Designing a minibinder against a Nocardia HTH-type transcriptional regulator

A tryptophan, flanked by a tyrosine and a phenylalanine, marks this largely helical site on the Nocardia HTH-type transcriptional regulator MT1864/Rv1816-like C-terminal domain-containing protein. A 94-residue minibinder lies across the site with two helices. Nothing here has been assayed: all structures and effects on binding are model predictions.

Target sequence: MRGFADLGARFAVHDNEIPRVRIDRMAGEYIDFAAQRPEMFTPMFRHDLLQGSGENLRRKTIPIYRSWADLVAGCVPDRAEERAFGLWTNLHGIATLVANGSVELIAPGIDPNRLALRTVAQHLAD

Starting binder: GDDDDDDDDGDSDDDRRERREDARLAMRLVRGAYKNSMDNRKLQIEIIRDKLENEDLSRERRRKFRKLKRKLKKQMKILKKTYKAIMAEIRASA

A model of the two together, with the target as the first chain:
């Protein structure tokens, strides 16, 4: 319940940013969220993902994703849906490593926020 | 059309279509997260296995790597089960 509301609040703040700056900020917020709320990335907390029914998940998750996809399209319209989906799945991969403490153990010295920013740059480039 | 069922939920054809479209997007998002999470964990297990076999690690670091490997394997089993349940729930509520 609180996890998705918290994530939505982190993404909704300061809509007056230019699109590329906002994408970078949202990527950083996603990584920070994973570090602060690692239970949201564990499969054992299935209840937090669904919050009752699939309708509730759709109603809360879909607007966040559409806002993200629109932002990507505003930066690079070519294949924007493919870019937005691919970028999100890769950021989710980084977030998962952060939530499990894997970065610190497997690759000490790597900054996951910097990695996320590089990932954004790569997906928005041709 | 010829069905006399009294459906009082007030559903229009447009509402049903929108729910199905939202369900498809939600399932695509969950599927993407699932695939990424499984592949990510498989790679981590392989990296850990390589480090345990080929690096001179302290006793403390070996214990942490083994614990993480067990955690990852357990998470993969639960992830597969949870994924199926979430997909079924999204489809049923569409």
């Amino acid at each position: 319940m609180r996890g998705f509301a918290d994530l939505g609040a982190r993404f909704a703040v300061h809509d007056n940013e230019i699109p590329r700056v906002r994408i970078d900020r949202m990527a950083g917020e996603y990584i920070d969220f994973a570090a602060q709320r690692p239970e949201m990335f564990t499969p054992m907390f299935r209840h937090d993902l669904l919050q009752g029914s699939g309708e509730n998940l759709r109603r809360k998750t879909i607007p966040i994703y559409r806002s993200w996809a629109d932002l990507v399209a505003g930066c690079v319209p070519d294949r924007a849906e493919e870019r937005a989906f691919g970028l999100w799945t890769n950021l989710h991969g980084i977030a998962t490593l952060v939530a499990n403490g894997s970065v610190e153990l497997i690759a000490p010295g790597i900054d996951p926020n910097r990695l996320a920013l590089r990932t954004v740059a790569q997906h928005l480039a041709d | 059309g010829d069905d006399d069922d009294d459906d009082d939920d007030g559903d229009s054809d447009d509402d049903r279509r929108e729910r199905r479209e939202d369900a498809r997007l939600a399932m695509r998002l969950v599927r993407g997260a699932y695939k990424n999470s499984m592949d990510n964990r498989k790679l981590q297990i392989e990296i850990i296995r390589d480090k345990l076999e080929n690096e001179d690690l302290s006793r403390e670091r070996r214990r942490k790597f083994r614990k993480l490997k067990r955690k990852l394997k357990k998470q993969m089993k639960i992830l597969k089960k949870t994924y199926k349940a979430i997909m079924a729930e999204i489809r049923a509520s569409a």

Each variant is compared with the parent sequence, the best design up to that point. Replaced residues always belong to the binder, and the residues they contact belong to the target.

The first variant has isoleucine in place of Gln75 and aspartate in place of Glu89, both on helix 2. Gln75 rests on Pro43 and hydrogen-bonds to Asn100, while Glu89 lies against Leu50. Predicted binding is sharply reduced, and no reliable pose emerges. Isoleucine cannot make that hydrogen bond and aspartate has less reach, so either could be responsible.

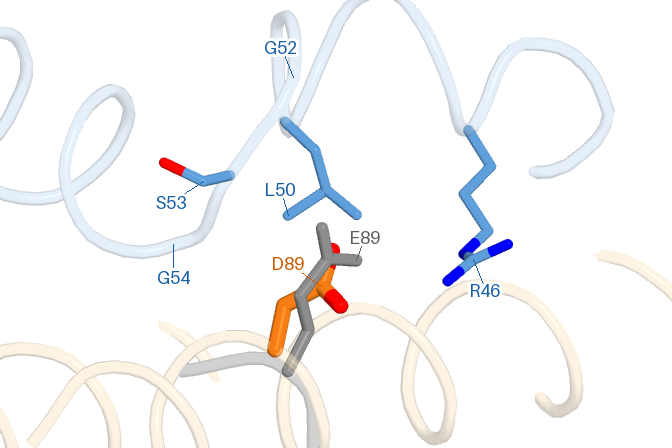
Aspartate in place of Glu89, overlaid on the parent pose near target Leu50 and Gly52, with the old side chain gray, the new one orange and target residues blue. Dashes in these pictures mark polar contacts in a single prediction; the description keeps to bonds found in a majority of the models.

Next comes asparagine in place of both Ser37, which hydrogen-bonds to His92 from helix 1, and Thr82, which leans on Arg46 from helix 2. This variant ranks lower. Its placement is uncertain, though asparagine may be too long to copy the serine's bond.

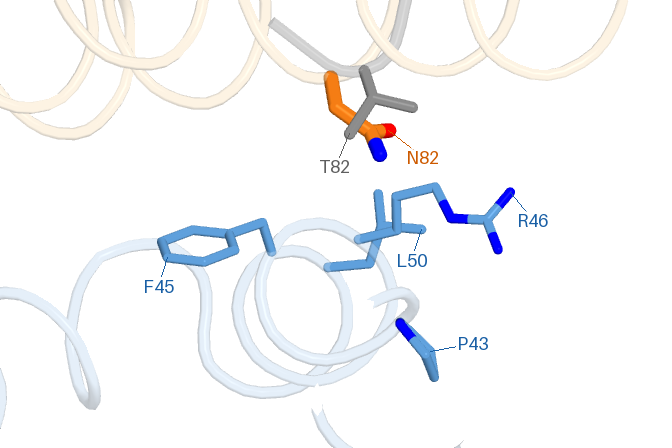
Asparagine in place of Thr82, near target Phe45 and Arg46.

Phenylalanine in place of Leu72, which grazes Asn100, is paired with asparagine in place of Glu89, the neighbor of Leu50. Predicted affinity falls steeply. There is no dependable pose to inspect, but shortening residue 89 is a feature shared with the first variant.

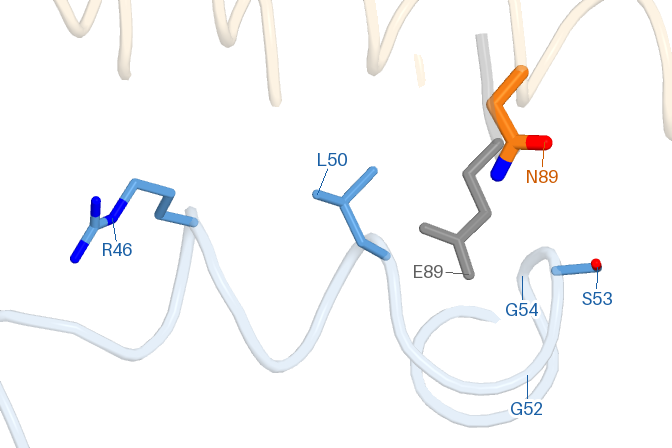
Asparagine in place of Glu89, near target Leu50 and Gly52.

Another variant puts phenylalanine in place of Gln44 and isoleucine in place of Leu68. Gln44 contacts Leu97 and Ile106 and hydrogen-bonds to Ser102; Leu68 meets Ser102 and Leu105. The pair badly underperforms in silico and has no convincing pose. A rigid ring or a shifted branch could crowd the space around target Ser102.

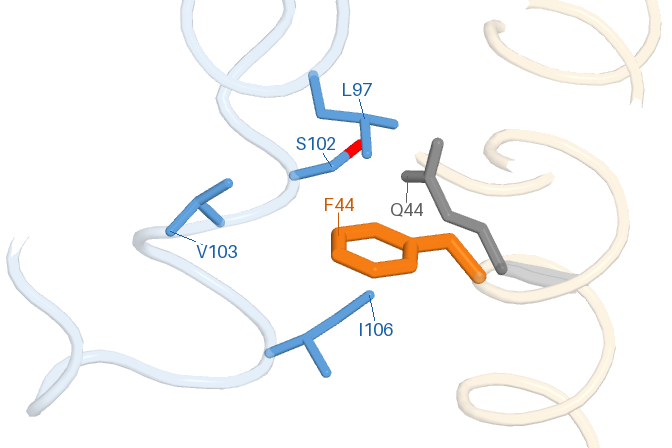
Phenylalanine in place of Gln44, among target Leu97, Ser102 and Ile106.

Histidine in place of Arg28, which lies on Phe85, comes with methionine in place of Leu68, beside Ser102 and Leu105. The result is far inferior by the score. The complex is too uncertain to say why, although histidine lacks the long stem that arginine can lay over a ring.

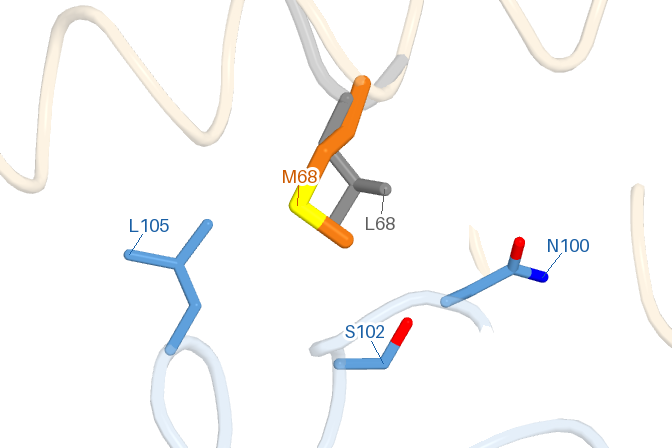
Methionine in place of Leu68, overlaid on the parent pose near target Ser102 and Leu105.

On helix 1, histidine in place of Asp22 accompanies tyrosine in place of Ala23. Asp22 touches Arg58 and forms a salt bridge with Arg66, while Ala23 has no lasting contact. Predicted binding is reduced, and the pose is unresolved. Removing a negative charge beside two target arginines is a plausible cost.

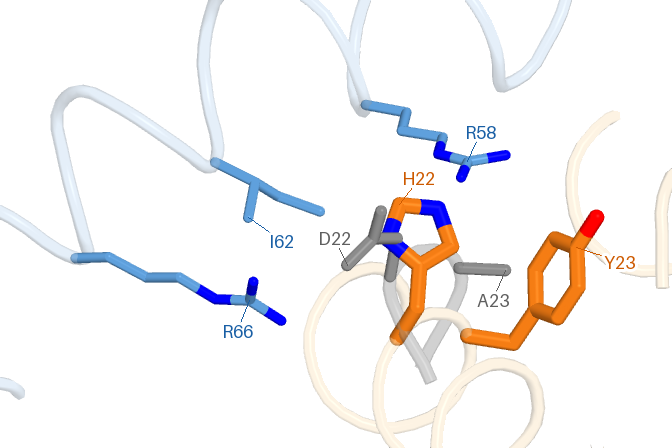
Histidine in place of Asp22 and tyrosine in place of Ala23, near target Arg58 and Arg66.

Then come glutamate in place of Arg49 on helix 1 and isoleucine in place of Ala85 on helix 2, where neither original residue holds a steady contact. Predicted affinity rises greatly, and both replacements enter the parent sequence. Binder Glu49 stays clear of the target, but Ile85 reaches Phe45 and Leu50. Elsewhere, binder Ala26 meets Ile62, Ile48 meets Ile106, and Asn40 bonds to the Gly93 backbone. Covering a hydrophobic patch is the likeliest explanation, though the charge reversal may contribute.

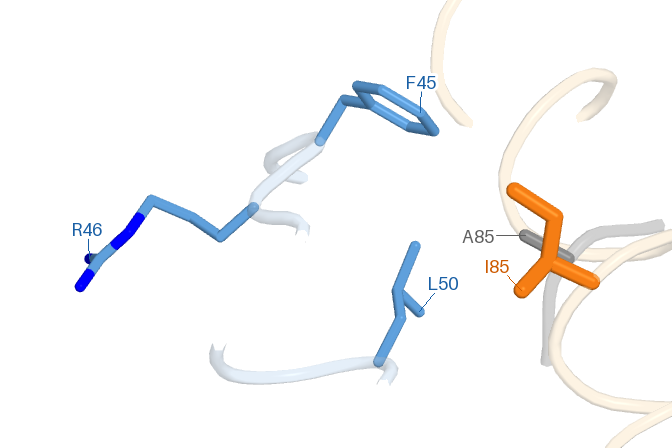
Isoleucine in place of Ala85, near target Phe45 and Leu50.

Tyrosine in place of Arg61 is tried with histidine in place of Leu68. In the updated parent, Arg61 only brushes Glu104 and Leu105, and Leu68 sits against Ser102 and Ile106. The variant ranks higher and becomes the parent sequence. Binder Tyr61 has no steady contact, and Lys64 and Lys71 lose their packing, but His68 touches Asn100 and Leu105 and hydrogen-bonds to Ser102. A ring that both packs and bonds may suit this partly polar spot.

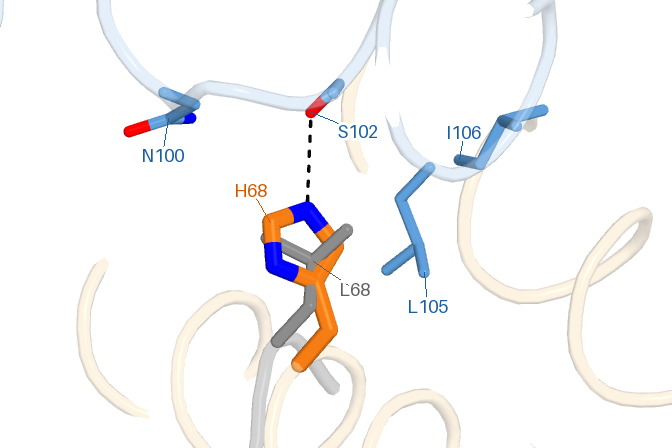
Histidine in place of Leu68, among target Asn100, Ser102 and Leu105.

At the end of helix 2, one variant has threonine in place of Glu89, which now hydrogen-bonds to the Gly52 backbone, and leucine in place of Ser93, which sits on Gly54. It ranks much lower. Binder Thr89 only skims Leu50 and Gly54, while Leu93 presses on Ser53 and Gly54. Like aspartate and asparagine, threonine is probably too short to do the glutamate's job.

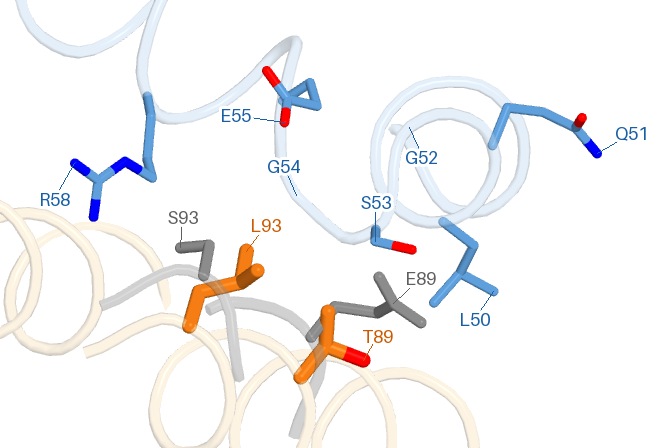
Threonine in place of Glu89 and leucine in place of Ser93, along target Leu50, Gly52, Ser53 and Gly54.

Asparagine in place of Asp22 and aspartate in place of Ile85 alter the salt bridge to Arg66 and the contact with Phe45 and Leu50. Predicted binding is greatly reduced. Binder Asn22 keeps only a hydrogen bond to Arg66, Asp85 hardly reaches His47 and Leu50, and Ile78 and Thr82 also leave Phe45. The variant seems to remove charge where it helps and add it where a nonpolar group belongs.

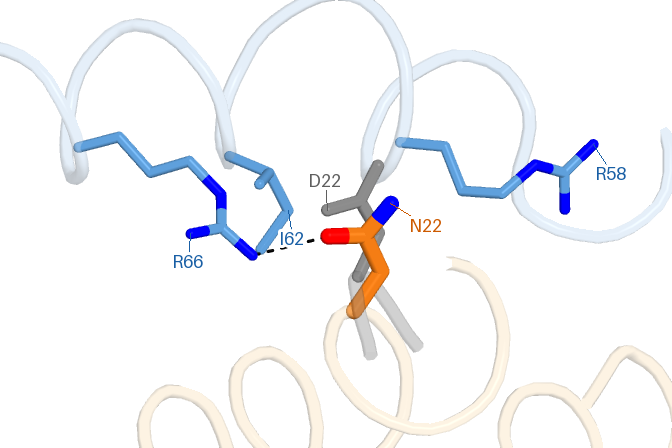
Asparagine in place of Asp22, near target Arg58 and Arg66.

Methionine in place of Arg19, which lies against Arg58, is combined with valine in place of Ile86, which rests on Leu50. This pair underperforms in silico. Binder Met19 makes only glancing contact with Arg58, as does Val86 with Ser53 and Leu57. Binder Thr82 and Ile85 lose Phe45 and Glu89 loses its backbone bond, suggesting that the smaller valine loosens this stretch of helix 2.

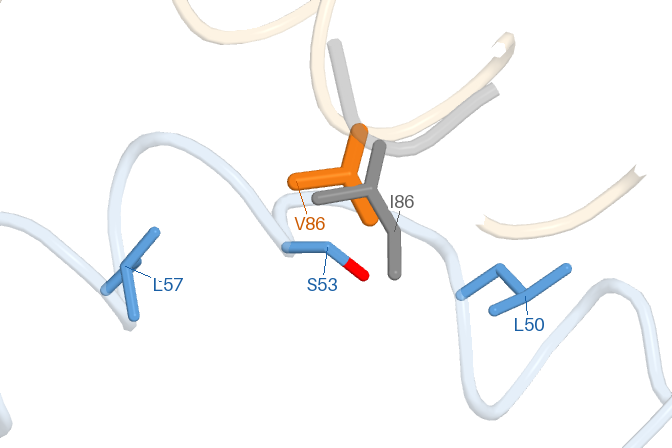
Valine in place of Ile86, near target Leu50, Ser53 and Leu57.

Back on helix 1, valine in place of Leu25 goes with aspartate in place of Asn36. Leu25 nestles among Ile62, Tyr65 and Arg66, and Asn36 hydrogen-bonds to the backbone of Thr89 and Gly93. Predicted affinity drops heavily, with no trustworthy pose. Valine may underfill the space, and aspartate cannot donate a hydrogen bond to a backbone carbonyl.

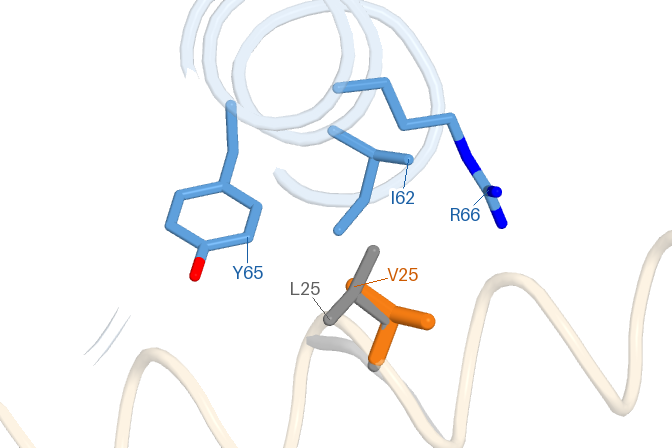
Valine in place of Leu25, overlaid on the parent pose near target Ile62, Tyr65 and Arg66.

Leucine in place of Lys64, which just reaches Leu105, comes with glycine in place of Gln75, the partner of Pro43 and Asn100. The variant is inferior by the score. Binder Leu64 gets no firmer hold, while Gly75 loses the hydrogen bond and nearly all contact with Pro43. Glycine probably leaves a gap and may also destabilize the helix.

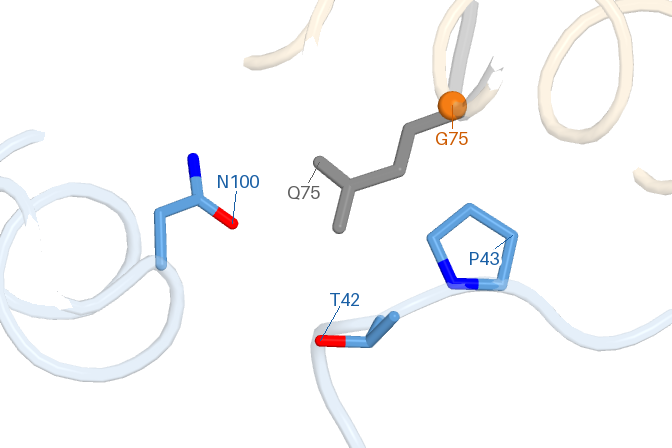
Glycine in place of Gln75, near target Pro43 and Asn100.

Leucine in place of Gln44 is paired with asparagine in place of Lys51. Gln44 still contacts Leu97 and Ile106 and bonds to Ser102; Lys51 grazes Ile106. Predicted binding is essentially unchanged, and the parent sequence stays. Binder Leu44 touches the same neighbors without the hydrogen bond, and Asn51 makes no steady contact. The glutamine's bond therefore looks dispensable.

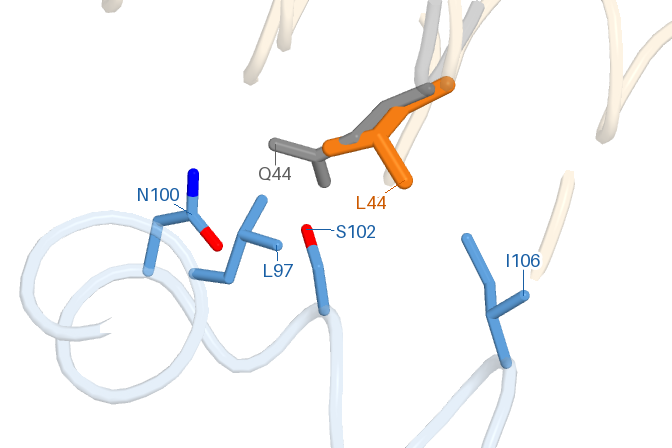
Leucine in place of Gln44, among target Leu97, Ser102 and Ile106.

Phenylalanine in place of Leu25 and valine in place of Ala33 enlarge the residues facing Ile62, Tyr65 and Arg66, and Trp88, respectively. The variant falls far below the parent in silico. Both new side chains keep those neighbors, but binder Asp22 comes off Arg58, Arg28 off Phe85 and Ile48 off Ile106. The added bulk may shift helix 1 out of its seat.

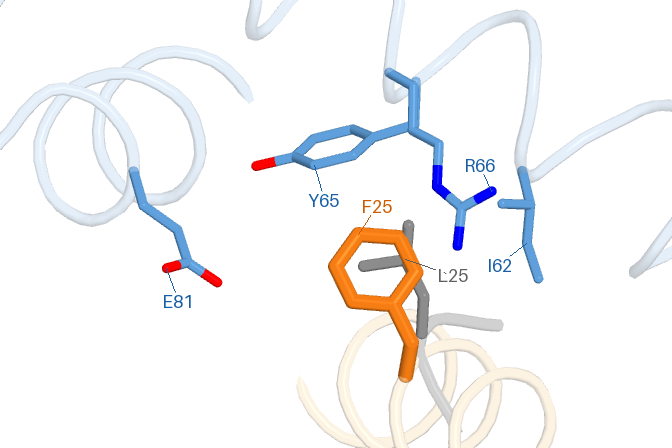
Phenylalanine in place of Leu25, near target Ile62, Tyr65 and Arg66.

Asparagine in place of that same Leu25 is then combined with tyrosine in place of binder Phe65, which covers Leu105. Predicted binding is severely reduced, and no pose can be trusted. A polar amide probably sits poorly against target Ile62 and Tyr65. Together with valine and phenylalanine, this suggests a close fit for leucine, although each came with another replacement.

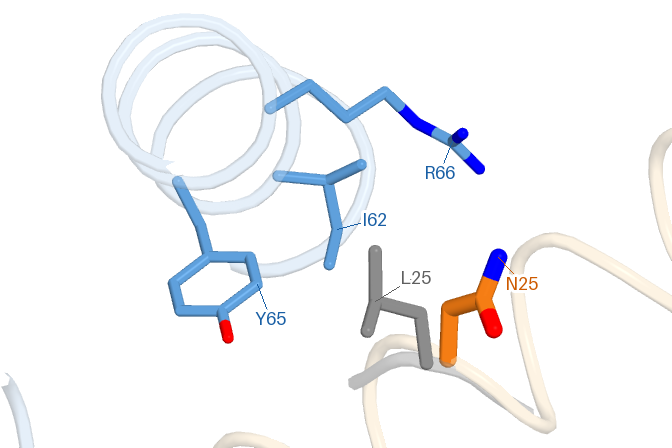
Asparagine in place of Leu25, overlaid on the parent pose near target Ile62, Tyr65 and Arg66.

Tryptophan in place of Phe65, over Leu105, accompanies methionine in place of Ile78, which lies along Pro43, Met44 and Phe45. The pair ranks lower. Binder Trp65 adds Ile106 and Met78 keeps the same neighbors, so the contacts do not explain the loss.

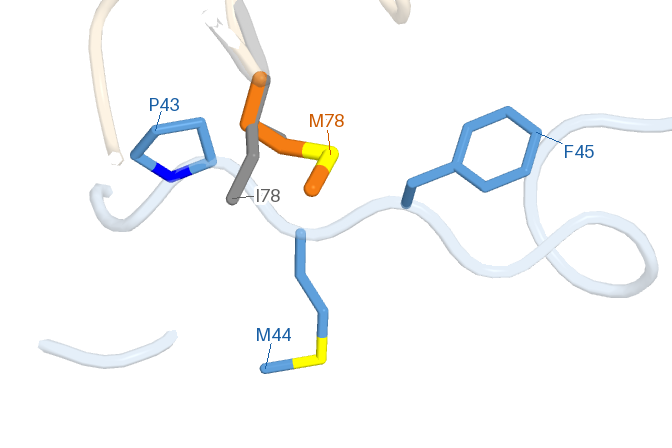
Methionine in place of Ile78, beside target Pro43, Met44 and Phe45.

Tyrosine in place of Arg28, on Phe85, is tried with histidine in place of Asn36, which bonds to the Thr89 and Gly93 backbone. Predicted affinity falls a long way. Binder Tyr28 still covers Phe85, but His36 merely leans on Thr89, and Asn40 also loses its bond to Gly93. The ring is probably too bulky to bond so close to the target helix.

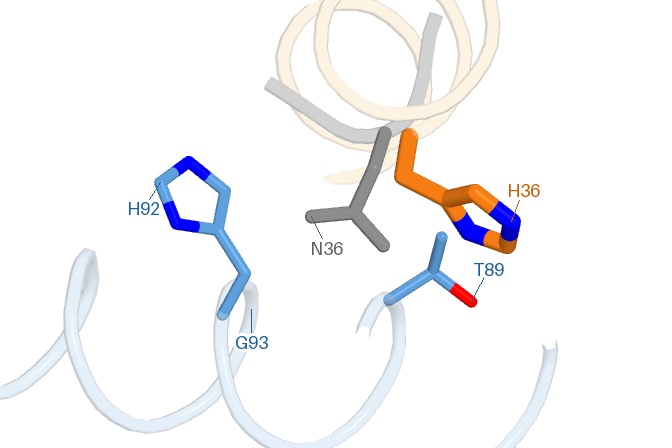
Histidine in place of Asn36, near target Thr89, His92 and Gly93.

Serine in place of Asn36 and alanine in place of Gln44 shrink the residues facing the Thr89 and Gly93 backbone and the Leu97, Ser102 and Ile106 patch. Predicted binding is improved, and both replacements are kept. Binder Ser36 preserves the backbone bonds and also packs against Thr89, while Ala44 only brushes its neighbors. Binder Asn40 and Gln75 lose hydrogen bonds, but Ala33 now meets His92, and Asn40 settles on Gly93 and Leu97. Smaller side chains may let helix 1 sit closer, though neither replacement is tested alone.

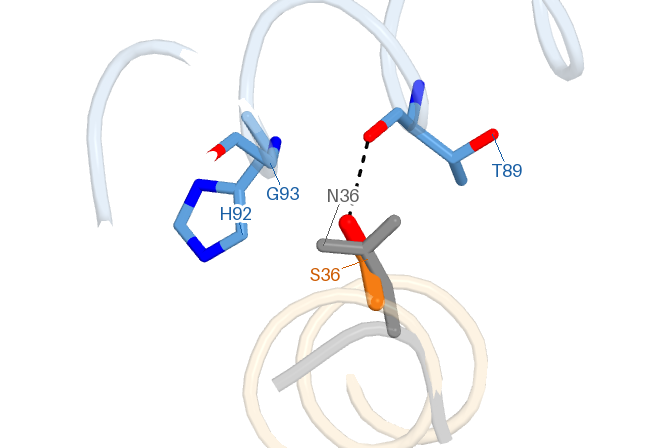
Serine in place of Asn36, near target Thr89, His92 and Gly93.

That variant is the best overall, ranking far above the start with a confidently predicted interface. It carries Ser36, Ala44, Glu49, Tyr61, His68 and Ile85.

Final binder: GDDDDDDDDGDSDDDRRERREDARLAMRLVRGAYKSSMDNRKLAIEIIEDKLENEDLSREYRRKFRKHKRKLKKQMKILKKTYKIIMAEIRASA

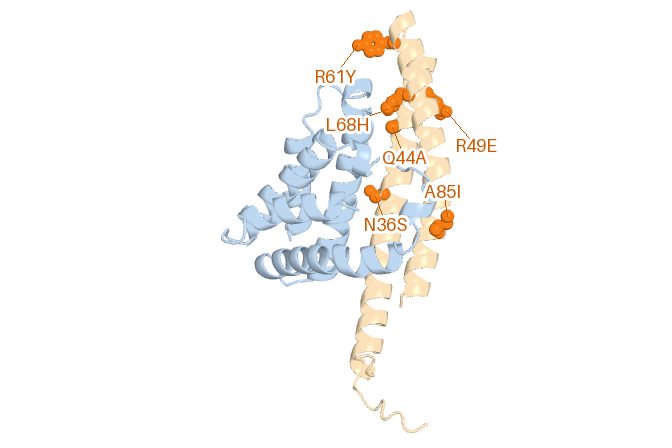
The final complex, with the target pale blue, the binder pale orange and side chains that differ from the start as orange spheres.

Since all replacements come in pairs, the preferences at single positions are inferences. On binder helix 1, the predictions favor an acid at 22 facing Arg66, leucine at 25 against Ile62 and Tyr65, and the original Arg28, Leu29 and Ala33 over the target's Phe85 and Trp88. Positions 36 and 37 suit small hydrogen-bonding side chains, with serines meeting the target backbone and His92. Binder position 44 accepts alanine or leucine and appears not to need a polar group.

On helix 2, the predictions favor phenylalanine at 65 over Leu105, histidine at 68 bonding to Ser102, and glutamine at 75 on Pro43. Isoleucines at 78, 85 and 86 cover the target's Phe45 and Leu50, and a full-length glutamate at 89 reaches the Gly52 backbone. They disfavor neutralizing binder position 22, resizing 25, putting rings at 36 or 44, placing an acid at 36 or 85, and shortening 86 or 89.